The starting design was a nanobody that sat against a largely helical patch of a DUF2487 family protein from Shimazuella, using all three CDRs and part of its framework.

Target sequence: MRLLEKKETNWSTIAPYLDTLLLPVYHYQMVQKELYLEEASLIEYITEELEKRLIGRMLLLPAYSMIGNDYKLLQCMVDNAKKELVHSGFHYTFLVILEGNWEENSLNTPFHLLTVKKEAEKEMELERLYEEVLQIWQSA

Starting nanobody: EVQLVESGGGQVETGGSLRLSCQASGSLSELYNMAWFRQRPGKEREFVATIIMKIDPITYGSSVKGRFTISRDNAKSTVYLQMNSLKPEDTAVYYCYAYSKDNDSWGQGTQVTVSS

Predicted complex (target, then binder):
Amino acid sequence: MRLLEKKETNWSTIAPYLDTLLLPVYHYQMVQKELYLEEASLIEYITEELEKRLIGRMLLLPAYSMIGNDYKLLQCMVDNAKKELVHSGFHYTFLVILEGNWEENSLNTPFHLLTVKKEAEKEMELERLYEEVLQIWQSA
Amino acid sequence: EVQLVESGGGQVETGGSLRLSCQASGSLSELYNMAWFRQRPGKEREFVATIIMKIDPITYGSSVKGRFTISRDNAKSTVYLQMNSLKPEDTAVYYCYAYSKDNDSWGQGTQVTVSS
Repeated sequence: MRLLEKKETNWSTIAPYLDTLLLPVYHYQMVQKELYLEEASLIEYITEELEKRLIGRMLLLPAYSMIGNDYKLLQCMVDNAKKELVHSGFHYTFLVILEGNWEENSLNTPFHLLTVKKEAEKEMELERLYEEVLQIWQSA
Repeated sequence: EVQLVESGGGQVETGGSLRLSCQASGSLSELYNMAWFRQRPGKEREFVATIIMKIDPITYGSSVKGRFTISRDNAKSTVYLQMNSLKPEDTAVYYCYAYSKDNDSWGQGTQVTVSS
């Protein structure tokens, strides 16, 4: 399910089956009115396809979309999300980020990181990340 | 392309039960998921339940009391929707759905009617 798709839905019927949040993270870059959206496009593609493959268990959230990529800002947003989500009733939260853009090795988070490799073929990355989600679900 | 055939729809009284079936034309292991959607009169199609094929078993019998339960039989290439404690608002056409690497596939739908 995607959170901001405004369709009639019987939330009470499907909410018991949703236990996982999928949170895309990316930034925009703009230089002299040129837009650099490669990160955003890749992360949106991966997260949309993961939700389609894992429909009914996963709630796709609107992205943490930022202008600028300071990892301290991401850390702050993750800390705030942690505080909100502790009472949400969701058991898993996956952050989907581009490898290397966010100093992700320094990120202090209870959430699962799904790190996307920009240089890899996107369908192969999607398959790898899909399998990673399945492994995390099965290990709990 | 996966072909999907639903069965098991019909008329039942409030509080009754029905079991829907959806047979796929190939092995269930080649699919990412199968799901049930429904379309109530005058409403858009809405999600009901799913099963993710790589996680066996997939349980939607979470700690919250759902009236509906999804299950599968790999040998018959079939997914089921057990519908208990049916209410008039469950009256709809129920559609089977499957997602594979190439695209999504839909069944033709089966009518469920719950009378007062």

Residues are numbered sequentially along each chain, not by an antibody scheme. The binder's CDR1 and CDR3 met the target around Lys52 and Arg53, while CDR2 reached the target helix bearing Tyr130, Leu134 and Trp137. Framework residues lay against target Ile14, Tyr17 and the loop at Ile55 and Gly56. All structures and effects described here were computed by a predictive model, not measured.

## Mutant 1: I52W, K54P

Binder Ile52 rested against target Leu54, Arg57 and Trp137, while binder Lys54 lay along target Tyr130 and Leu134 and formed a salt bridge with Glu131. The prediction placed the double replacement far below the incumbent, the best design so far, which was then the starting nanobody. No reliable binding arrangement emerged. Tryptophan may have crowded the site, and proline both removed a charge and constrained the backbone.

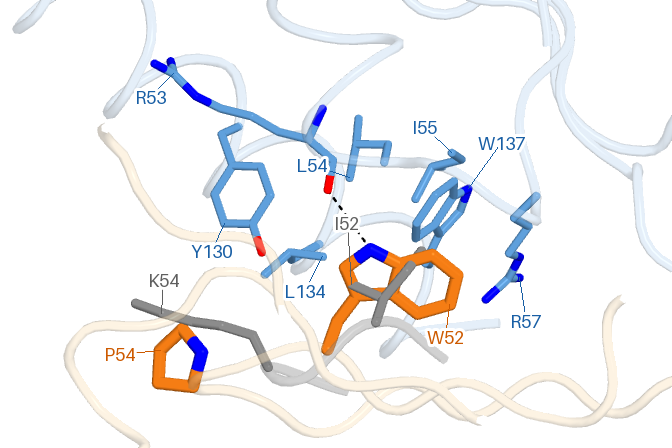
I52W and K54P near target Leu54, Tyr130 and Trp137, with old side chains gray, new ones orange and target residues blue. Dashes in these pictures mark polar contacts in a single prediction; the discussion ignores those that don't recur across predictions.

## Mutant 2: Y32N, N33S

Binder Tyr32 hydrogen-bonded to target Arg53 and Glu127 and leaned on Arg53 and Tyr130; binder Asn33 bonded to the target backbone at Lys52 and Arg53. Applied to the incumbent, these replacements were predicted to disfavor binding strongly. The nanobody could not be placed with confidence, perhaps because the shorter side chains fell short of those partners.

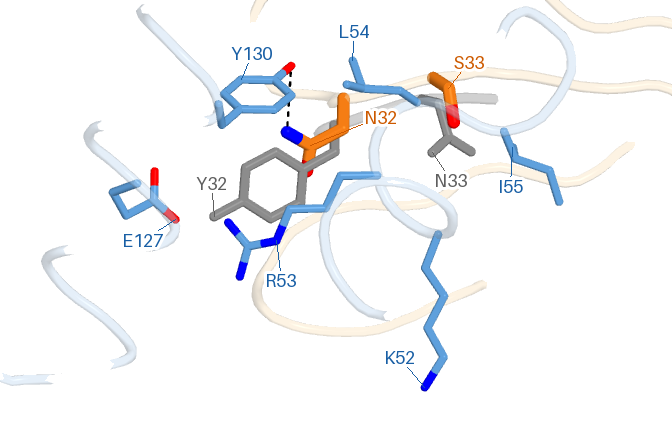
Y32N and N33S beside target Lys52, Arg53, Glu127 and Tyr130.

## Mutant 3: I52L, K54P

Binder Ile52, which touched target Leu54, Arg57 and Trp137, became its isomer leucine, and proline again replaced the salt-bridging Lys54. Were this pair adopted, the target would be expected to be held far more weakly. The complex was again poorly defined. A similar result with a much milder change at position 52 cast suspicion on the shared proline.

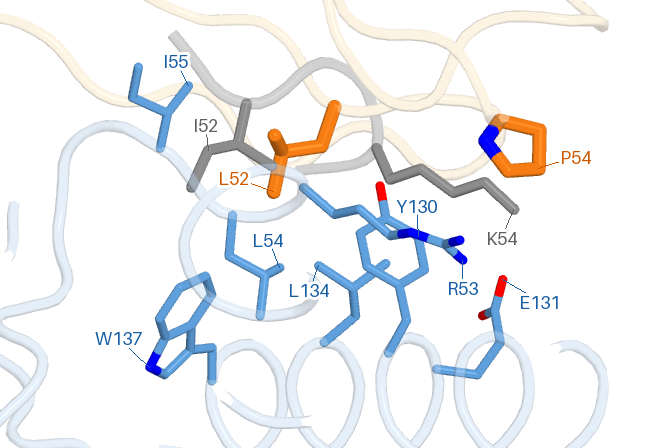
I52L and K54P near target Leu54, Glu131 and Trp137.

## Mutant 4: Y32W, N33S, T50N, Y99W

Binder Tyr32 and Asn33 gripped the region around target Arg53, and binder Thr50 bonded to the backbone of target Ile55. Binder Tyr99 hydrogen-bonded to target Glu49 and lay against Lys52 and Arg53. The mutant was predicted to bind much less strongly than the incumbent, and it found no convincing position. Altering so many hydrogen-bonding groups probably disrupted the polar network, although no single replacement could be blamed.

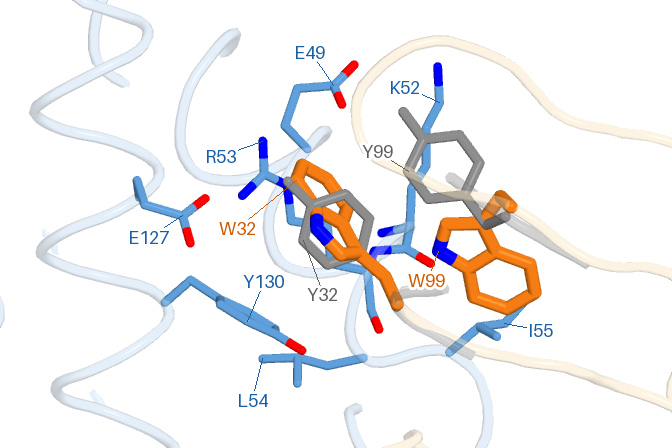
Y99W and Y32W laid onto the earlier pose, near target Glu49, Arg53 and Glu127.

## Mutant 5: T50L, I52D, K54H, Y99E

Binder Thr50, Ile52 and Lys54 spanned the target from Ile55 to Glu131, and binder Tyr99 bonded to target Glu49. For these replacements, computed binding was far lower, with no dependable model of the complex. Plausibly, aspartate suited the mostly nonpolar surroundings of binder position 52 poorly, and the new glutamate repelled target Glu49.

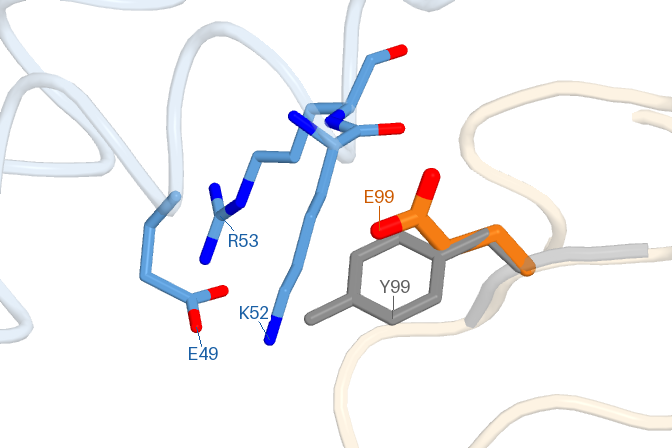
Y99E laid onto the earlier pose, beside target Glu49, Lys52 and Arg53.

## Mutant 6: K54T, Y99K

Binder Lys54 and Tyr99 each engaged a target carboxylate, Glu131 and Glu49 respectively. With both replaced, the interaction was predicted to be strongly disfavored, and its geometry was uncertain. Threonine could not preserve the salt bridge, and a lysine at binder position 99 may have been unwelcome beside target Lys52 and Arg53.

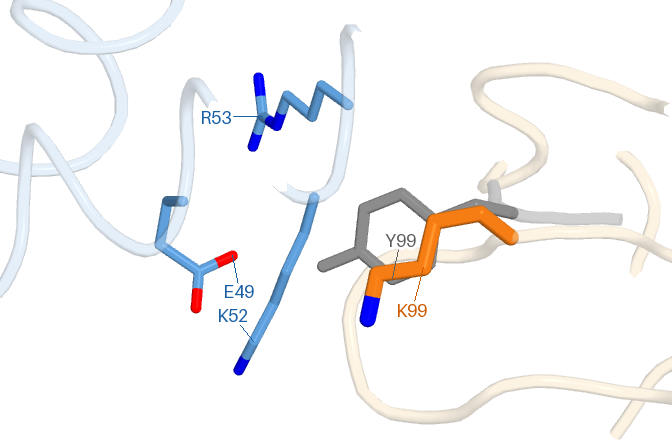
Y99K beside target Glu49, Lys52 and Arg53.

## Mutant 7: I52Q, D102G

Binder Ile52 sat among target Leu54, Arg57 and Trp137, whereas Asp102 in CDR3 had no lasting contact. The prediction placed this mutant above the incumbent, and both replacements were carried forward.

Binder Gln52 hydrogen-bonded to target Tyr130 and the backbone of Arg53, and binder Gly102 grazed target Glu49. The nanobody shifted, separating its Lys54 from target Leu134 and its Ile55 from target Trp137. The new hydrogen bonds may have outweighed those losses, or removing a negative charge near target Glu49 may have helped.

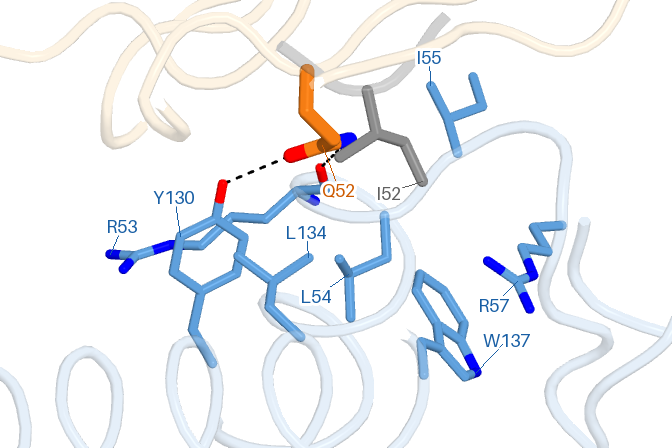
I52Q among target Arg53, Leu54, Tyr130 and Trp137.

## Mutant 8: Y97F, G102D

Binder Tyr97 only brushed target Ile55, as binder Gly102 did target Glu49. Applied to the incumbent, removing the tyrosine hydroxyl and restoring the aspartate disfavored predicted binding. Neither new residue kept a steady contact, and the nanobody moved, bringing its Gln52 against target Leu54. The result fitted a preference for glycine at binder position 102, but the hydroxyl could also have mattered.

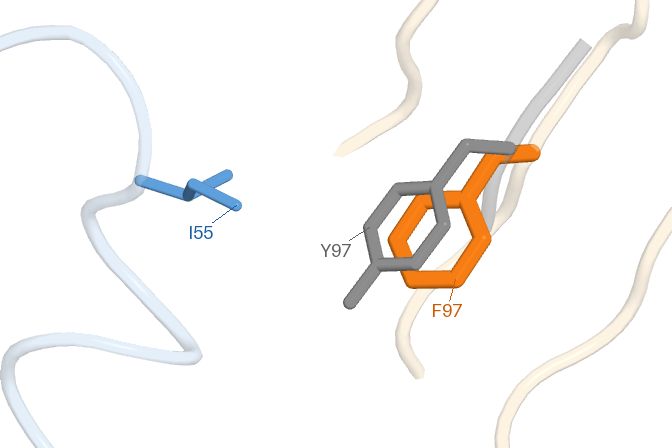
Y97F beside target Ile55.

## Mutant 9: Q52L, P57Y

Binder Gln52 bonded to target Arg53 and Tyr130, while binder Pro57 made no consistent contact. With these replacements adopted, the target was expected to be held more tightly, and the mutant became the incumbent.

Binder Leu52 settled against target Leu54, and binder Tyr57 bonded to the backbone of target Tyr17 while lying along target Arg57. Binder Lys54 and Ile55 regained target Leu134 and Trp137, and binder Ser62 met target Thr13, although binder Phe47 left target Gly56. Renewed nonpolar packing and an added aromatic anchor probably repaid the lost glutamine bonds. Leucine's acceptance here also pointed toward proline as the trouble in mutant 3, though the backgrounds differed.

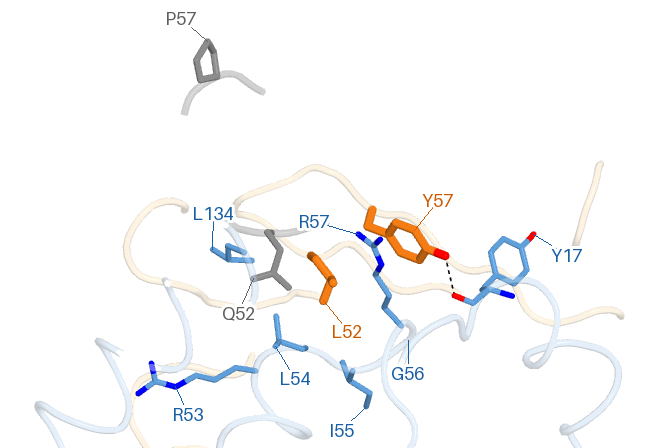
Q52L and P57Y near target Tyr17, Leu54 and Arg57.

## Mutant 10: I55Y, Y57Q

Binder Ile55 touched target Trp137, and binder Tyr57 linked target Tyr17 and Arg57. For this pair, modelled binding was lower. Binder Tyr55 hydrogen-bonded to target Glu131 and Gln135 and touched Leu134 and Gln138, while binder Gln57 met target Trp137. Despite these and other gains, the bond to target Tyr17 disappeared, as did one from binder Thr59 to the backbone of target Gly56. Those backbone bonds may have been worth more than the new contacts.

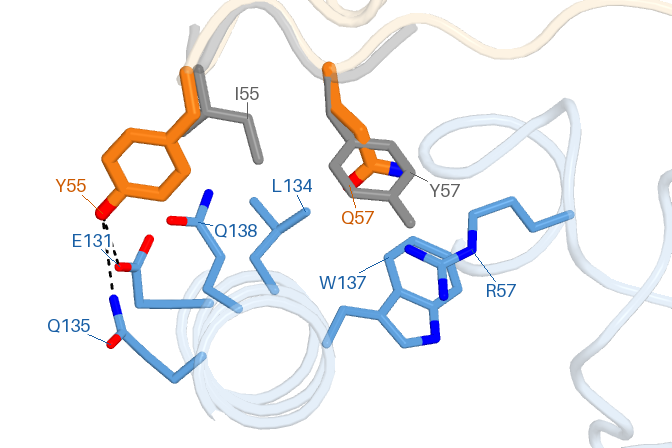
I55Y and Y57Q near target Glu131, Gln135 and Trp137, with the old binder laid onto the new pose.

## Mutant 11: Y32R, T50K, Y57L, T59N

Binder Tyr32 held target Arg53 and Glu127, binder Thr50 now only skimmed the target loop, and binder Tyr57 and Thr59 bonded to the target backbone at Tyr17 and Gly56. Under these replacements, the interaction was predicted to be heavily disfavored. No trustworthy placement was found. Added positive charge near target Arg53 and the loss of both aromatic rings were plausible causes.

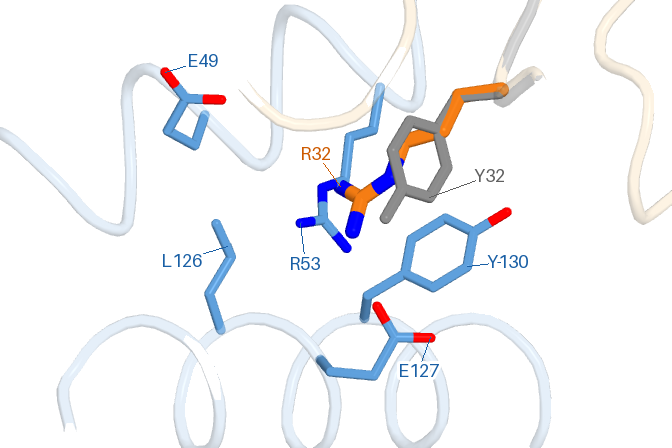
Y32R laid onto the earlier pose, near target Arg53, Glu127 and Tyr130.

## Mutant 12: Y32A, N33G

Binder Tyr32 contacted target Arg53, Glu127 and Tyr130, and binder Asn33 contacted target Ile55 and the backbone of Lys52. The calculation put the trimmed mutant far below the incumbent and left its orientation unresolved. Alanine and glycine offered no side-chain hydrogen bonds, and glycine may also have loosened CDR1.

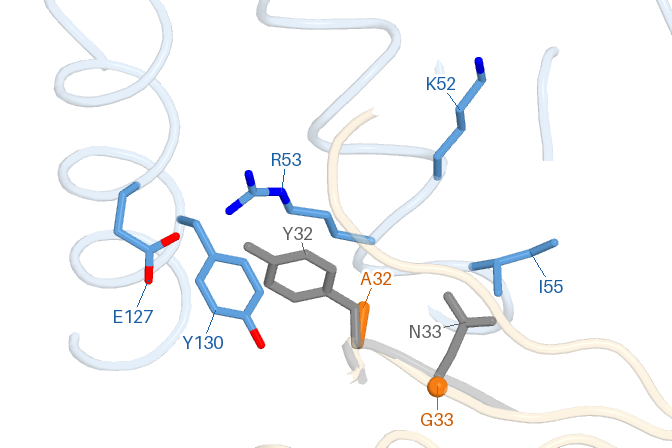
Y32A and N33G laid onto the earlier pose, near target Lys52, Arg53 and Tyr130.

## Mutant 13: Y57I, I58T

Binder Tyr57 engaged target Tyr17 and Arg57, while binder Ile58 made only glancing contact with that target tyrosine. Applied to the incumbent, the pair sharply disfavored computed binding. Binder Ile57 scarcely reached target Arg57 and Trp137, and binder Thr58 had no stable partner. Some packing appeared elsewhere, but binder Ile55, Thr59 and Ser62 lost their holds on target Trp137, Gly56 and Thr13. As with glutamine earlier, isoleucine apparently could not match tyrosine's combination of ring and distant hydroxyl.

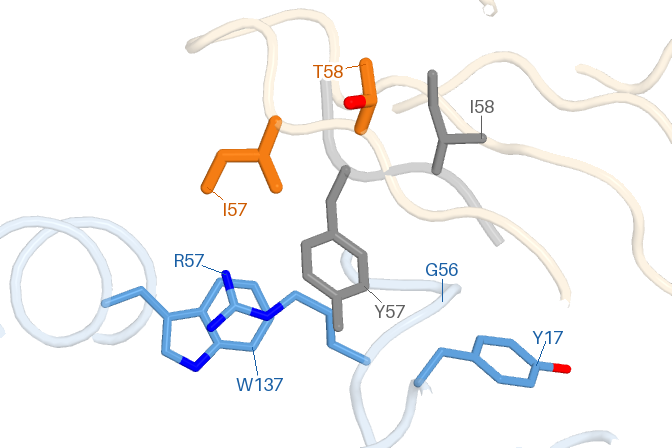
Y57I and I58T near target Tyr17, Gly56, Arg57 and Trp137.

## Mutant 14: L52K, Y57W

Binder Leu52 lay against target Leu54, and binder Tyr57 bonded to the backbone of target Tyr17. Were both replacements adopted, the predicted hold on the target would be far weaker. No credible complex resulted. Lysine may have put a charge in a partly buried site, while tryptophan, although aromatic, was bulkier than tyrosine and lacked its hydroxyl.

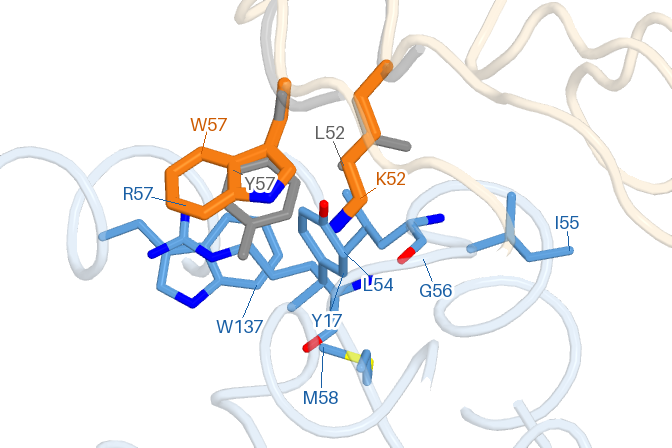
L52K and Y57W laid onto the earlier pose, near target Tyr17, Leu54 and Arg57.

## Mutant 15: E30D, M34V, K54R, N103Q

Of these binder residues, only Lys54 steadily touched the target, at Glu131 and Leu134. The mutant was predicted to bind more strongly than the incumbent, and all four replacements were kept.

Binder Arg54 preserved the salt bridge and the packing against target Leu134, and also lay against target Tyr130. Its broad guanidinium group may have served the carboxylate and the aromatic ring together. The other three residues remained out of contact, but indirect effects on loop shape could not be excluded.

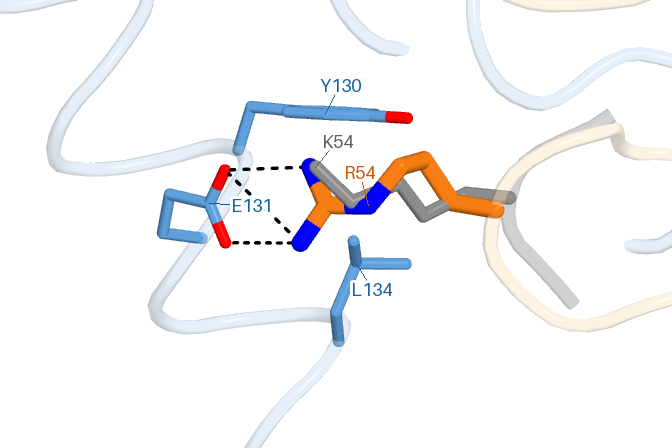
K54R beside target Tyr130, Glu131 and Leu134.

## Mutant 16: Y32F, L52F

Binder Tyr32 hydrogen-bonded to target Arg53 and Glu127, and binder Leu52 touched target Leu54. For the two phenylalanines, predicted binding was much lower, and no settled arrangement emerged. The missing hydroxyl at binder position 32, excess bulk at position 52, or both could have been responsible.

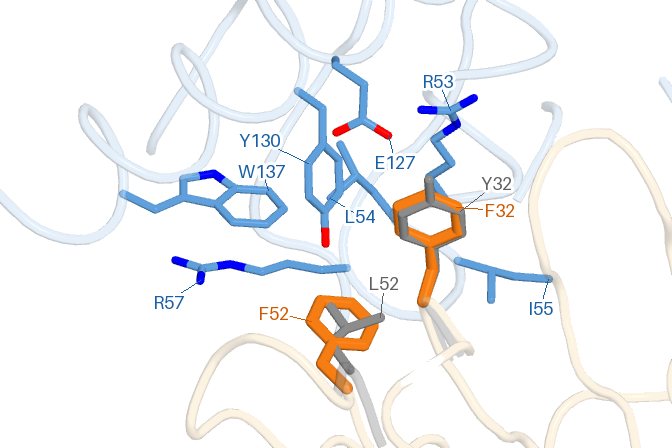
L52F and Y32F near target Arg53, Leu54, Glu127 and Tyr130.

## Mutant 17: Y32Q, Y57H

Binder Tyr32 was anchored at target Arg53 and Glu127, and binder Tyr57 at target Tyr17 and Arg57. Under these replacements, the interaction was expected to be greatly disfavored. The model could not position the nanobody reliably. Both new residues could form hydrogen bonds, so polarity alone seemed insufficient at one or both sites.

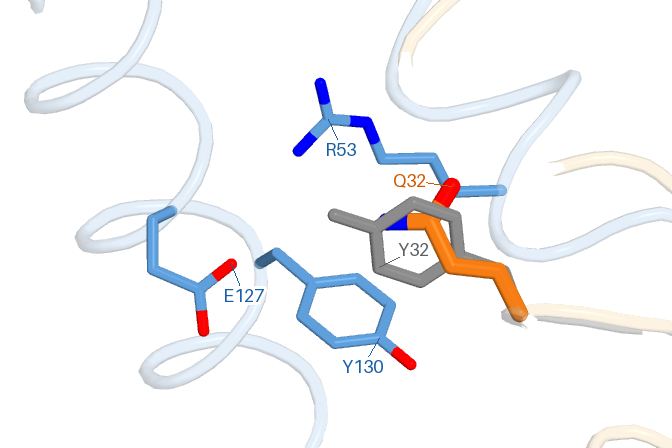
Y32Q beside target Arg53, Glu127 and Tyr130.

## The resulting design

The best design was mutant 15, which carried E30D, M34V, I52L, K54R, P57Y, D102G and N103Q relative to the start. Its predicted binding was far better than that of the starting nanobody, and its interface was modelled with moderate confidence.

Final sequence: EVQLVESGGGQVETGGSLRLSCQASGSLSDLYNVAWFRQRPGKEREFVATILMRIDYITYGSSVKGRFTISRDNAKSTVYLQMNSLKPEDTAVYYCYAYSKGQDSWGQGTQVTVSS

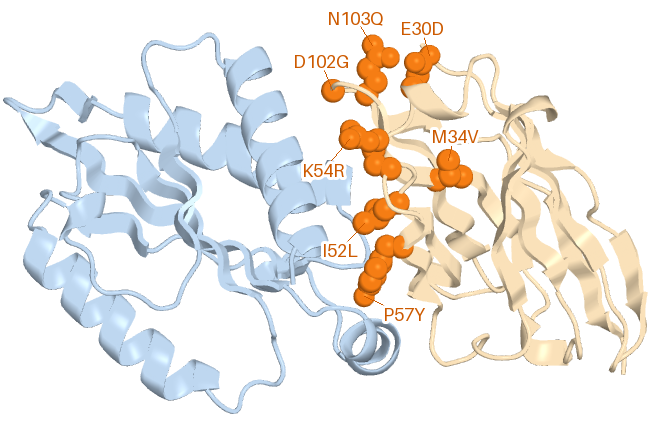
The final complex, with the target pale blue, the binder pale orange and side chains that differ from the start as orange spheres.

Because replacements always came in groups, the preferences of single positions remained inferences. Around target Arg53, the predictions favored keeping binder Tyr32 and Tyr99, which combined ring packing with hydrogen bonds, and Asn33, which bonded to the target backbone. In CDR2 they favored a medium-sized, uncharged residue at 52 against target Leu54, a long cation at 54 beside target Glu131, and an aliphatic residue at 55 against target Leu134 and Trp137. They also favored binder Tyr57 and Thr59 for reaching the target backbone at Tyr17 and Gly56, and possibly glycine over aspartate at binder position 102.

The predictions went against designs that replaced binder Tyr32, Asn33, Tyr57 or Tyr99, put an aromatic or charged residue at 52, or gave up lysine or arginine at 54.